Biochemist: The target is the ribonuclease VapC from Actinomycetes. Where does the nanobody sit on it?

Structural biologist: On a mostly helical surface: target residues R58 to T73 on one side, and T13 to S27, including a loop around R16, on the other. Every structure and binding outcome here is computed, not measured.

Biochemist: The target sequence is MTYLLDTNVLSETRKRNADPGVREWMSGTPLTAVHLSALTIGEVGRGITKVRTRGDGRQADVFAEWLDNVVETYADRIAPVTVDVARAWADQDLATRGSAVDQLIAATAKVHGWTVITRNTKDFEHTGVAVINPFTG

Our starting nanobody, numbered sequentially rather than by an antibody scheme, is DVQLVESGGGLVQPGGSLRLSCAASESIFRMFVMAWYRQGPGEQRELVAVISSRGYTLYADSVKGRFTISRDNAKNMVYLLMSNLRPEDTAVYYCNRWFPGPWGQGTQVTVSS

Predicted starting complex, target first:
Amino acid sequence: MTYLLDTNVLSETRKRNADPGVREWMSGTPLTAVHLSALTIGEVGRGITKVRTRGDGRQADVFAEWLDNVVETYADRIAPVTVDVARAWADQDLATRGSAVDQLIAATAKVHGWTVITRNTKDFEHTGVAVINPFTG
Amino acid sequence: DVQLVESGGGLVQPGGSLRLSCAASESIFRMFVMAWYRQGPGEQRELVAVISSRGYTLYADSVKGRFTISRDNAKNMVYLLMSNLRPEDTAVYYCNRWFPGPWGQGTQVTVSS
Repeated sequence: MTYLLDTNVLSETRKRNADPGVREWMSGTPLTAVHLSALTIGEVGRGITKVRTRGDGRQADVFAEWLDNVVETYADRIAPVTVDVARAWADQDLATRGSAVDQLIAATAKVHGWTVITRNTKDFEHTGVAVINPFTG
Repeated sequence: DVQLVESGGGLVQPGGSLRLSCAASESIFRMFVMAWYRQGPGEQRELVAVISSRGYTLYADSVKGRFTISRDNAKNMVYLLMSNLRPEDTAVYYCNRWFPGPWGQGTQVTVSS
């Protein structure tokens, strides 16, 4: 099976006391089966910008280096937002909840036939994509 | 062959000190943010300290002011100097990159109670 992580799952892997379910799922899943969206890289990067803007430059530098490590690790498994993804997004049920970024992540998964790994399964209702919530808490 | 080898653990009295060492392969170490984690009895593995490739550090609140992480990029080593140890610091300690790869065997630290 092939998977697409949402931003919350990726960010959980950075936490000091990450959720046990997320840790177990990641350790039990081949890295080659796991993809990220370019939008997730962007969302994490926006969070780092906020840290830097509030004056926490050293912390922002450490997080930026962490993000560089993620990008290097995933390499060709970072999915771009293509025309096909944009068209799939346009075709989504208008009852779909979640942000535009969440909707585009769902569209990415739809185009590729991937399962979305997320805490917020309700945000992916009506998208027609398979969803797994690895969180226990 | 050897990806990560932790060492330097042992039995120590409360208030004591230990210095942990981690030998890492160059492919894991050189450009990565490195970290120490620990797993206490019946507990989940938790992040303790982080050090960037340029030497900037972050610490868990529970160890701030007592533990010091450092690295020697020329030797591909990461260190954790633990001071003023408490019984709650008893754990197996592991090093890894902050986006973890495979784990080593770890090194046991026991603070007598």

Take S52L/S53F in CDR2. Binder S52 grazes target V62 and E65, and S53 hydrogen-bonds to E65 through backbone and side chain. Would this variant be a stronger or weaker candidate?

Structural biologist: Much weaker, it seems, with no reliable pose predicted. Two bulky hydrophobic groups probably crowd the helix, and phenylalanine has no hydroxyl to offer E65.

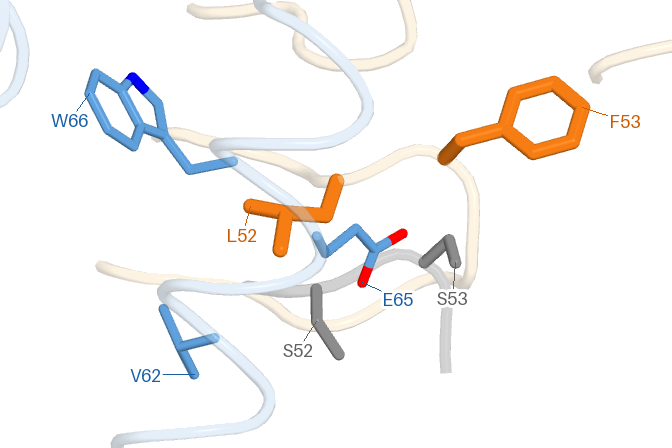
S52L/S53F beside target V62, E65 and W66, with old side chains gray, new ones orange and target residues blue. Each close-up shows one of several predicted models, with close polar atoms joined by dashes; only those that persist from model to model count as bonds in the text.

Biochemist: I'm tempted to drop S52T/T57Y/W98Y. Binder T57 has no steady contact, while W98 in CDR3 hydrogen-bonds to the target's R14 backbone and packs against R14, V62, F63 and W66. Would I miss a better binder?

Structural biologist: No, predicted binding falls sharply. Without a credible complex, I can't assign blame among the three.

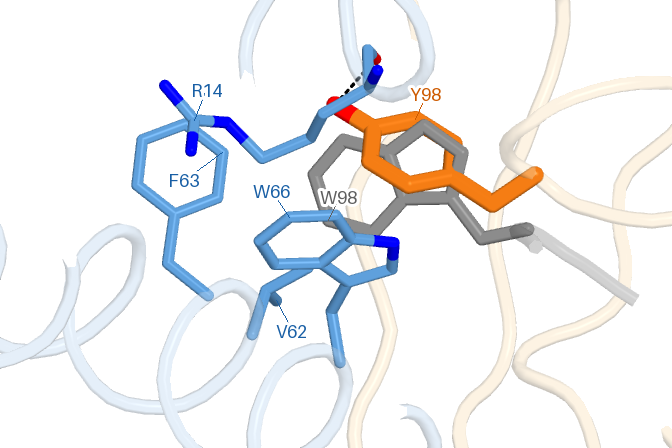
W98Y with target R14, V62, F63 and W66.

Biochemist: Does F32H/W98Y favour or disfavour binding? It pairs the same tyrosine with a change at F32 in CDR1, which rests on target N69 and E72.

Structural biologist: It favours binding in the prediction and becomes the parent. H32 packs against E65. Y98 keeps the R14 bond and packing on R14 and W66, adding a backbone bond to W66. Histidine may suit these polar surroundings, though either substitution could be responsible.

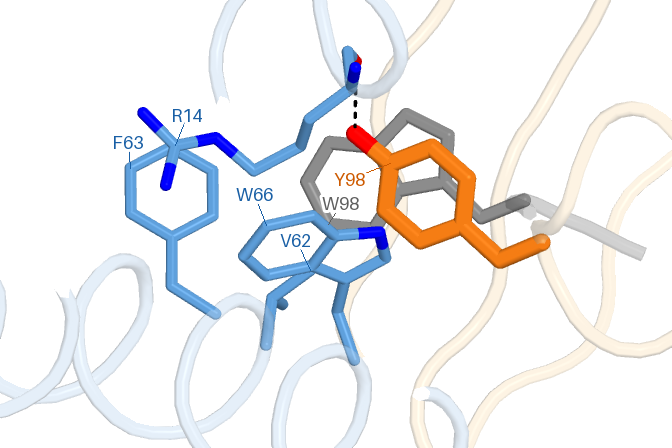
W98Y near target R14, V62, F63 and W66.

Biochemist: Is H32N/S52V/R97T stronger or weaker? H32 meets E65 and S52 skims the helix. R97 in CDR3 has a salt bridge to target E72 and hydrogen bonds to N69 and T73.

Structural biologist: Far weaker, it seems, and the model cannot place it confidently. Threonine cannot replace that salt bridge, which may contribute.

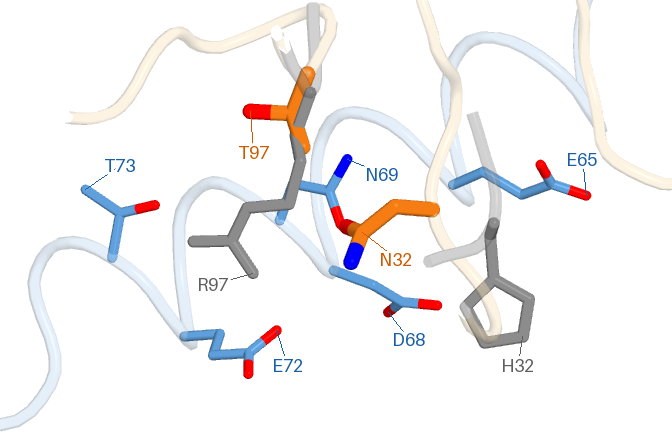
H32N and R97T overlaid on the parent's pose, with target E65, N69, E72 and T73.

Biochemist: Would dropping Y56R/F99L cost us a better binder? Y56 in CDR2 lies against target R58, and F99 in CDR3 against V70 and T73.

Structural biologist: No, it is predicted to be much worse, with no convincing pose. An arginine beside R58 could bring charge repulsion, although leucine's part is unknown.

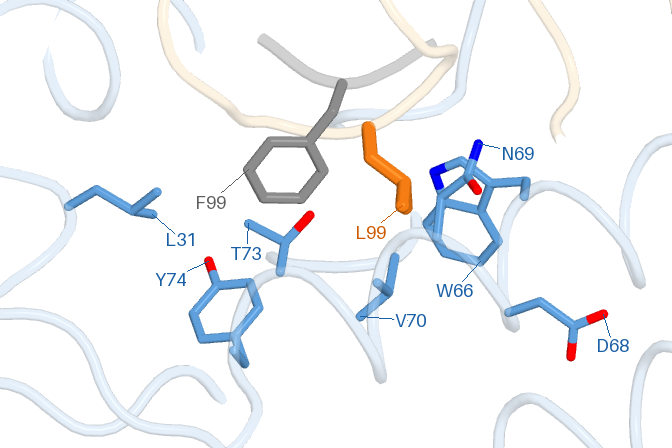
F99L overlaid on the parent's pose, with target W66, V70, T73 and Y74.

Biochemist: Comment on Y56N/Y59N/Y98M. Y56 touches R58, Y59 in CDR2 has a backbone hydrogen bond with target R16, and Y98 bonds to R14.

Structural biologist: It disfavours predicted binding, and the pose shifts. N56 only brushes the target, N59 has no steady contact, and M98 packs against R14, F63 and W66 without hydrogen bonding. Binder V33, Q44 and R54 also lose polar contacts. Removing three tyrosines probably loosens several anchors at once.

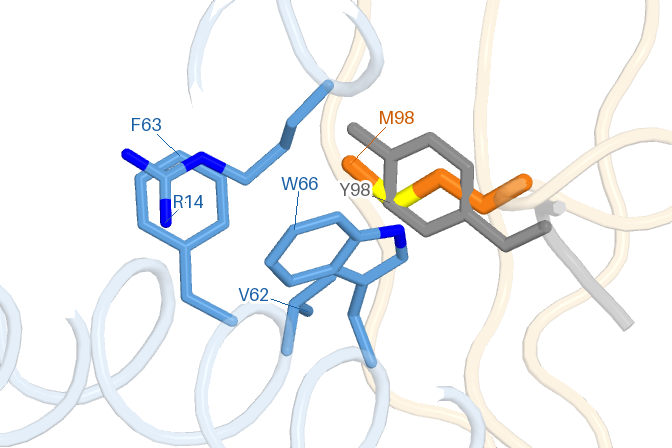
Y98M with target R14, V62, F63 and W66.

Biochemist: S53 bonds to E65, and its neighbour R54 forms a salt bridge with target D61. Would S53A/R54K be stronger or weaker?

Structural biologist: Neither; it looks equivalent in the prediction, so the parent stays. A53 retains the backbone bond and K54 the salt bridge, suggesting the serine hydroxyl is dispensable here.

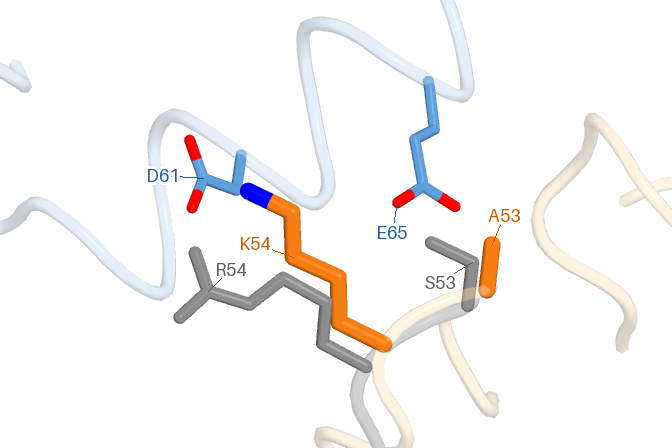
S53A/R54K with target D61 and E65.

Biochemist: Suppose I drop Y98F/F99W, which alters the tyrosine bonded to R14 and the ring on V70 and T73. Would I miss an improvement?

Structural biologist: No, it is expected to bind about the same, and we keep the parent. F98 still packs but loses its hydrogen bonds. W99 reaches target L10, T13, M26, W66, V70 and Y74. Wider hydrophobic contact may offset the lost bonds.

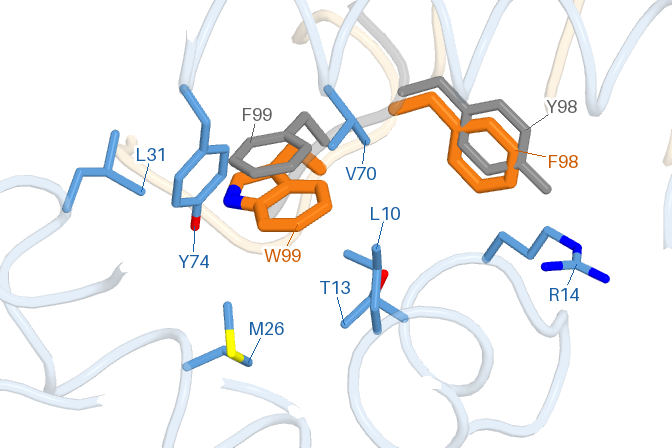
Y98F/F99W with target L10, T13, R14, M26, V70 and Y74.

Biochemist: How does S52E/P102K affect binding? S52 sits lightly by V62 and E65, and P102 in CDR3 just brushes target L31.

Structural biologist: It strongly disfavours it in the model, which finds no dependable pose. A glutamate near target E65 and D61 is plausibly repelled, and losing proline may loosen CDR3.

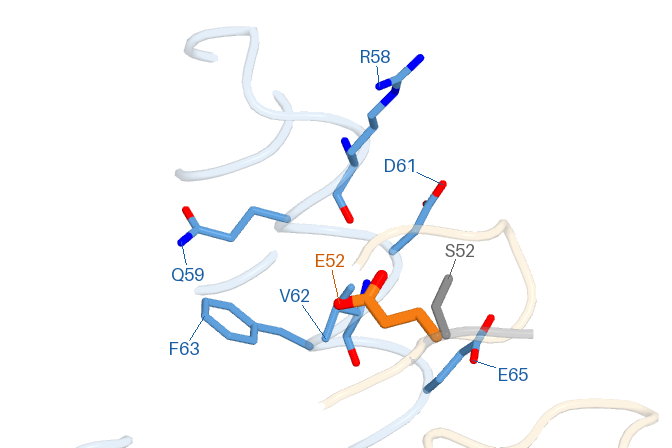
S52E overlaid on the parent's pose, with target D61, V62 and E65.

Biochemist: Would S52T/Y56I/F99I be stronger or weaker? It replaces the lightly touching serine, the ring on R58 and the ring on V70 and T73.

Structural biologist: Stronger, by prediction, and it is the new parent. T52 packs against V62 and E65, I56 against R58 and D61, and I99 against N69, V70 and T73. Binder T57 gains a backbone bond to target R58, and binder L58 meets V62. Compact branched side chains may seat the loops more closely. Since S52T and W98Y now coexist happily, T57Y is the likeliest culprit in their earlier variant.

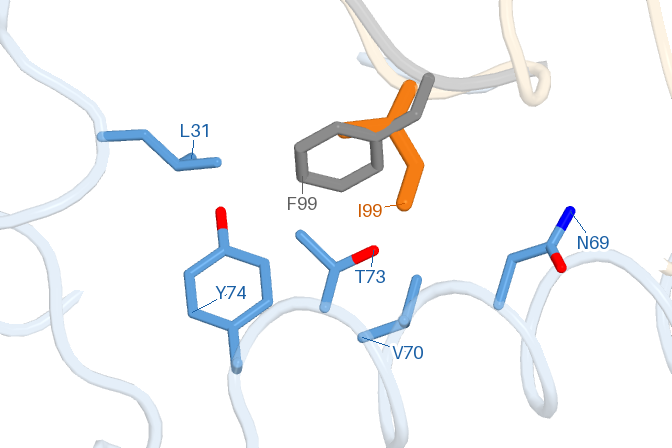
F99I with target N69, V70, T73 and Y74.

Biochemist: I'm inclined to drop R54Q/T57V/R97L. R54 now only grazes E65, T57 has that backbone bond, and R97 bonds to N69 and T73. Would I lose a better binder?

Structural biologist: No, predicted binding declines steeply and no pose is trustworthy. Removing two positive charges facing an acidic helix may matter, as may losing R97's side-chain hydrogen bonding.

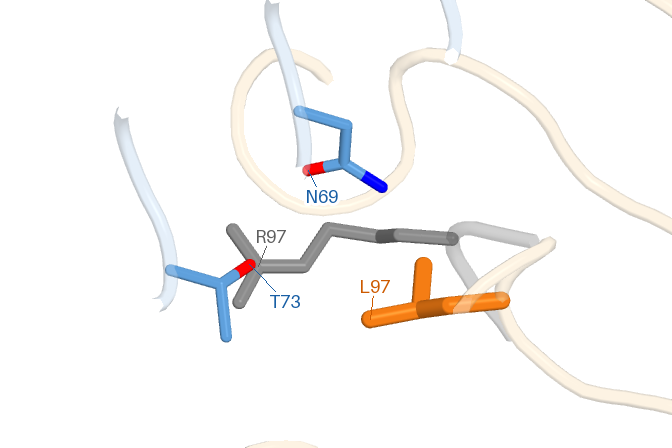
R97L with target N69 and T73.

Biochemist: Does M31N/Y59I favour or disfavour binding? M31 in CDR1 has no steady contact, and Y59 now hardly reaches R16.

Structural biologist: It favours predicted binding and takes over as parent. N31 makes a backbone hydrogen bond to N69, while I59 has no steady contact. Framework L47 pairs backbone to backbone with R16, and binder L58 adds packing on target R58 and Q59, though H32 and V33 lose some contacts. The benefit may be indirect, from a resettled interface.

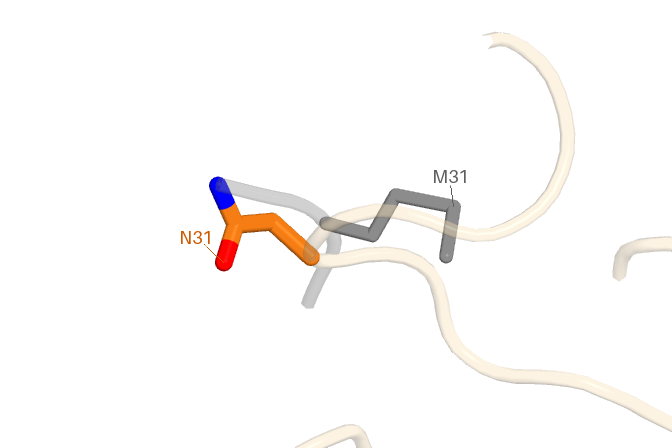
M31N, with no target residue close enough to be drawn.

Biochemist: Is T52N/L58V stronger or weaker? T52 lies on V62 and E65, and binder L58 on target R58, Q59 and V62.

Structural biologist: Much weaker, it seems; the predicted pose is unreliable. Both substitutions probably erode the packing around V62, valine being shorter and asparagine more polar.

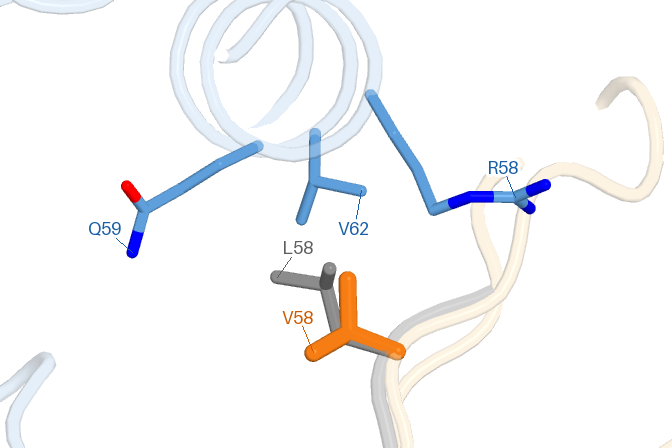
L58V overlaid on the parent's pose, with target R58, Q59 and V62.

Biochemist: If I leave out S53G/I99V, do I miss a better binder? S53 still bonds to E65, and I99 now rests on T73.

Structural biologist: No, it is predicted to be far worse. Yet G53 keeps the backbone bond, V99 touches W66, N69 and V70, and T52 gains a bond to E65. The contacts don't explain the decline, though glycine might make CDR2 too flexible.

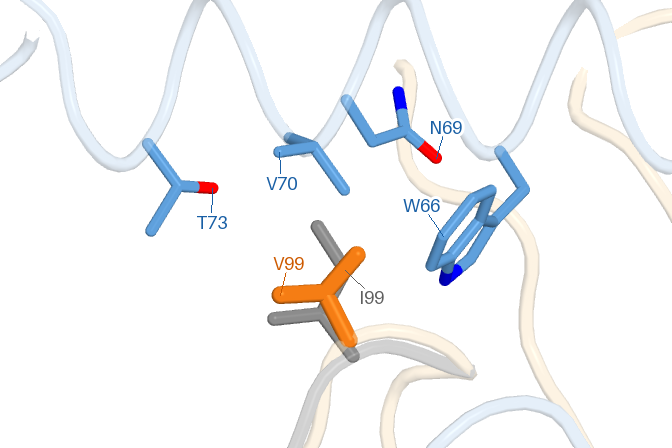
I99V with target W66, N69, V70 and T73.

Biochemist: Comment on I56Y/R97Y. I56 packs against D61, and R97 now makes only a glancing contact with T73.

Structural biologist: It heavily disfavours binding in the model. Y56 returns to target R58, and Y97 packs on N69 and bonds to it through the backbone. Some older hydrogen bonds return, but the N31 and L47 backbone bonds go, as does T52's packing on E65. The rings may undo the parent's seating.

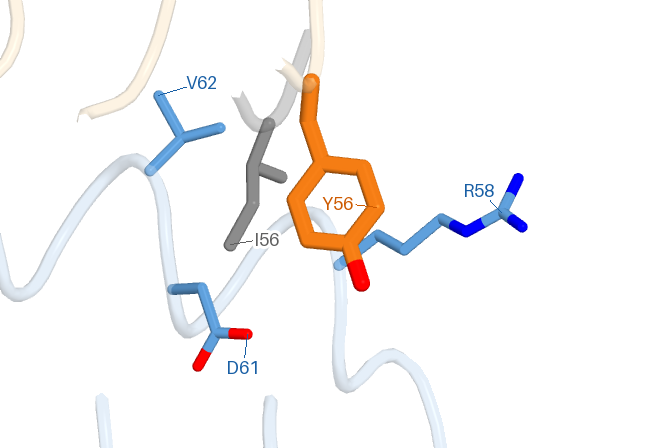
I56Y with target R58, D61 and V62.

Biochemist: Y98W/I99F restores the starting pair, replacing the tyrosine on R14 and W66 and the isoleucine on T73. Stronger or weaker?

Structural biologist: Far weaker, the prediction suggests. W98 keeps the R14 bond and adds V62 and F63, and F99 reaches Y74. But binder P100 leaves target T13 and M26, and L58 leaves R58. In this parent, larger rings may displace neighbouring contacts.

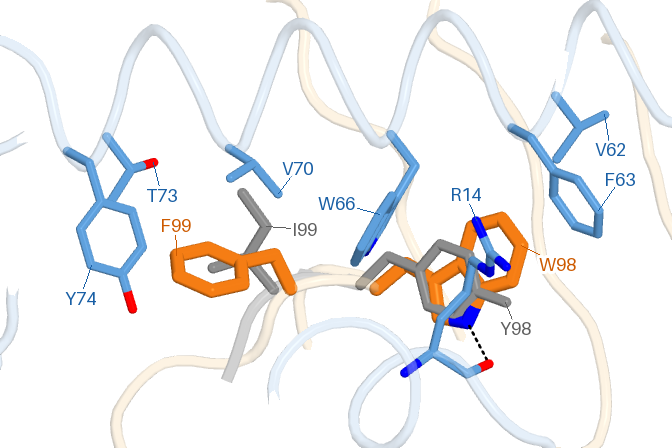
Y98W/I99F with target R14, V62, F63, W66, T73 and Y74.

Biochemist: I'm tempted to drop T52M/Y98A, which changes the threonine on V62 and E65 and that same tyrosine. Would I miss a better binder?

Structural biologist: No, expected binding drops sharply, with no credible pose. Alanine probably leaves a gap between R14 and W66, and methionine may be too long for position 52.

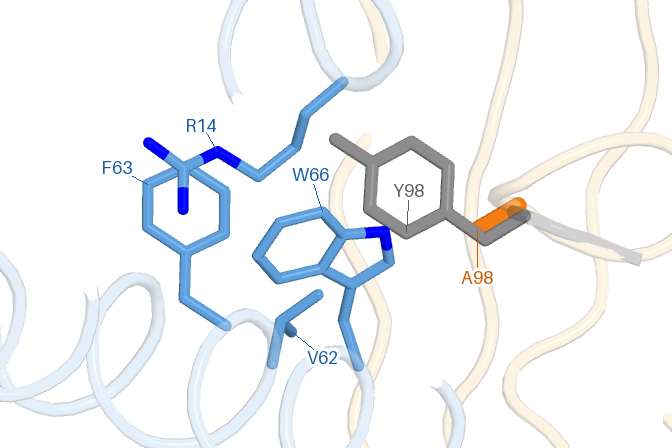
Y98A overlaid on the parent's pose, with target R14, V62, F63 and W66.

Biochemist: Which design is best overall?

Structural biologist: The one carrying M31N/F32H/S52T/Y56I/Y59I/W98Y/F99I. It has a confidently modelled interface and is predicted to bind far better than the start. Its sequence is DVQLVESGGGLVQPGGSLRLSCAASESIFRNHVMAWYRQGPGEQRELVAVITSRGITLIADSVKGRFTISRDNAKNMVYLLMSNLRPEDTAVYYCNRYIPGPWGQGTQVTVSS

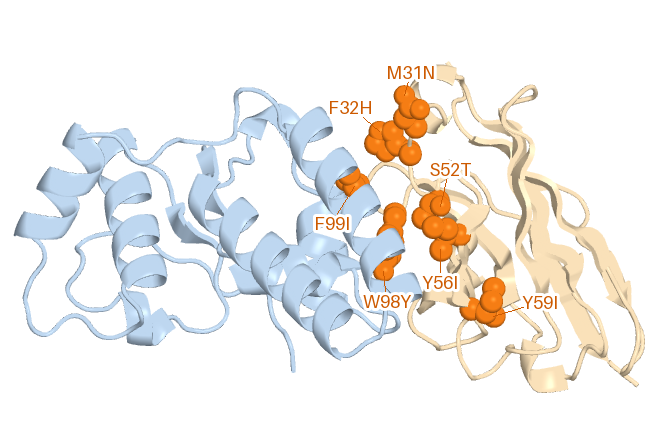
The final complex, with target pale blue, binder pale orange and side chains that differ from the start as orange spheres.

Biochemist: So what does this target want from a binder?

Structural biologist: The predictions favour close packing and backbone hydrogen bonds along the R58 to T73 stretch. In CDR2, that means a small threonine at 52 against V62 and E65, serine or perhaps alanine at 53 bonding to E65, and branched aliphatic residues at 56 and 58 against target R58 to V62. In CDR1, N31, H32 and V33 meet N69.

In CDR3, they favour an aromatic at 98 between R14 and W66, tyrosine in the best design, with isoleucine at 99 on T73 and P100 on T13 and M26. Framework Q44, R45 and L47 hold target P20, R23 and R16.

They argue against long or acidic residues at 52, glycine or bulk at 53, arginine at 56, shortening L58, losing the ring at 98, and replacing T57 or R97. Every substitution came with others, so these preferences are inferences from combinations.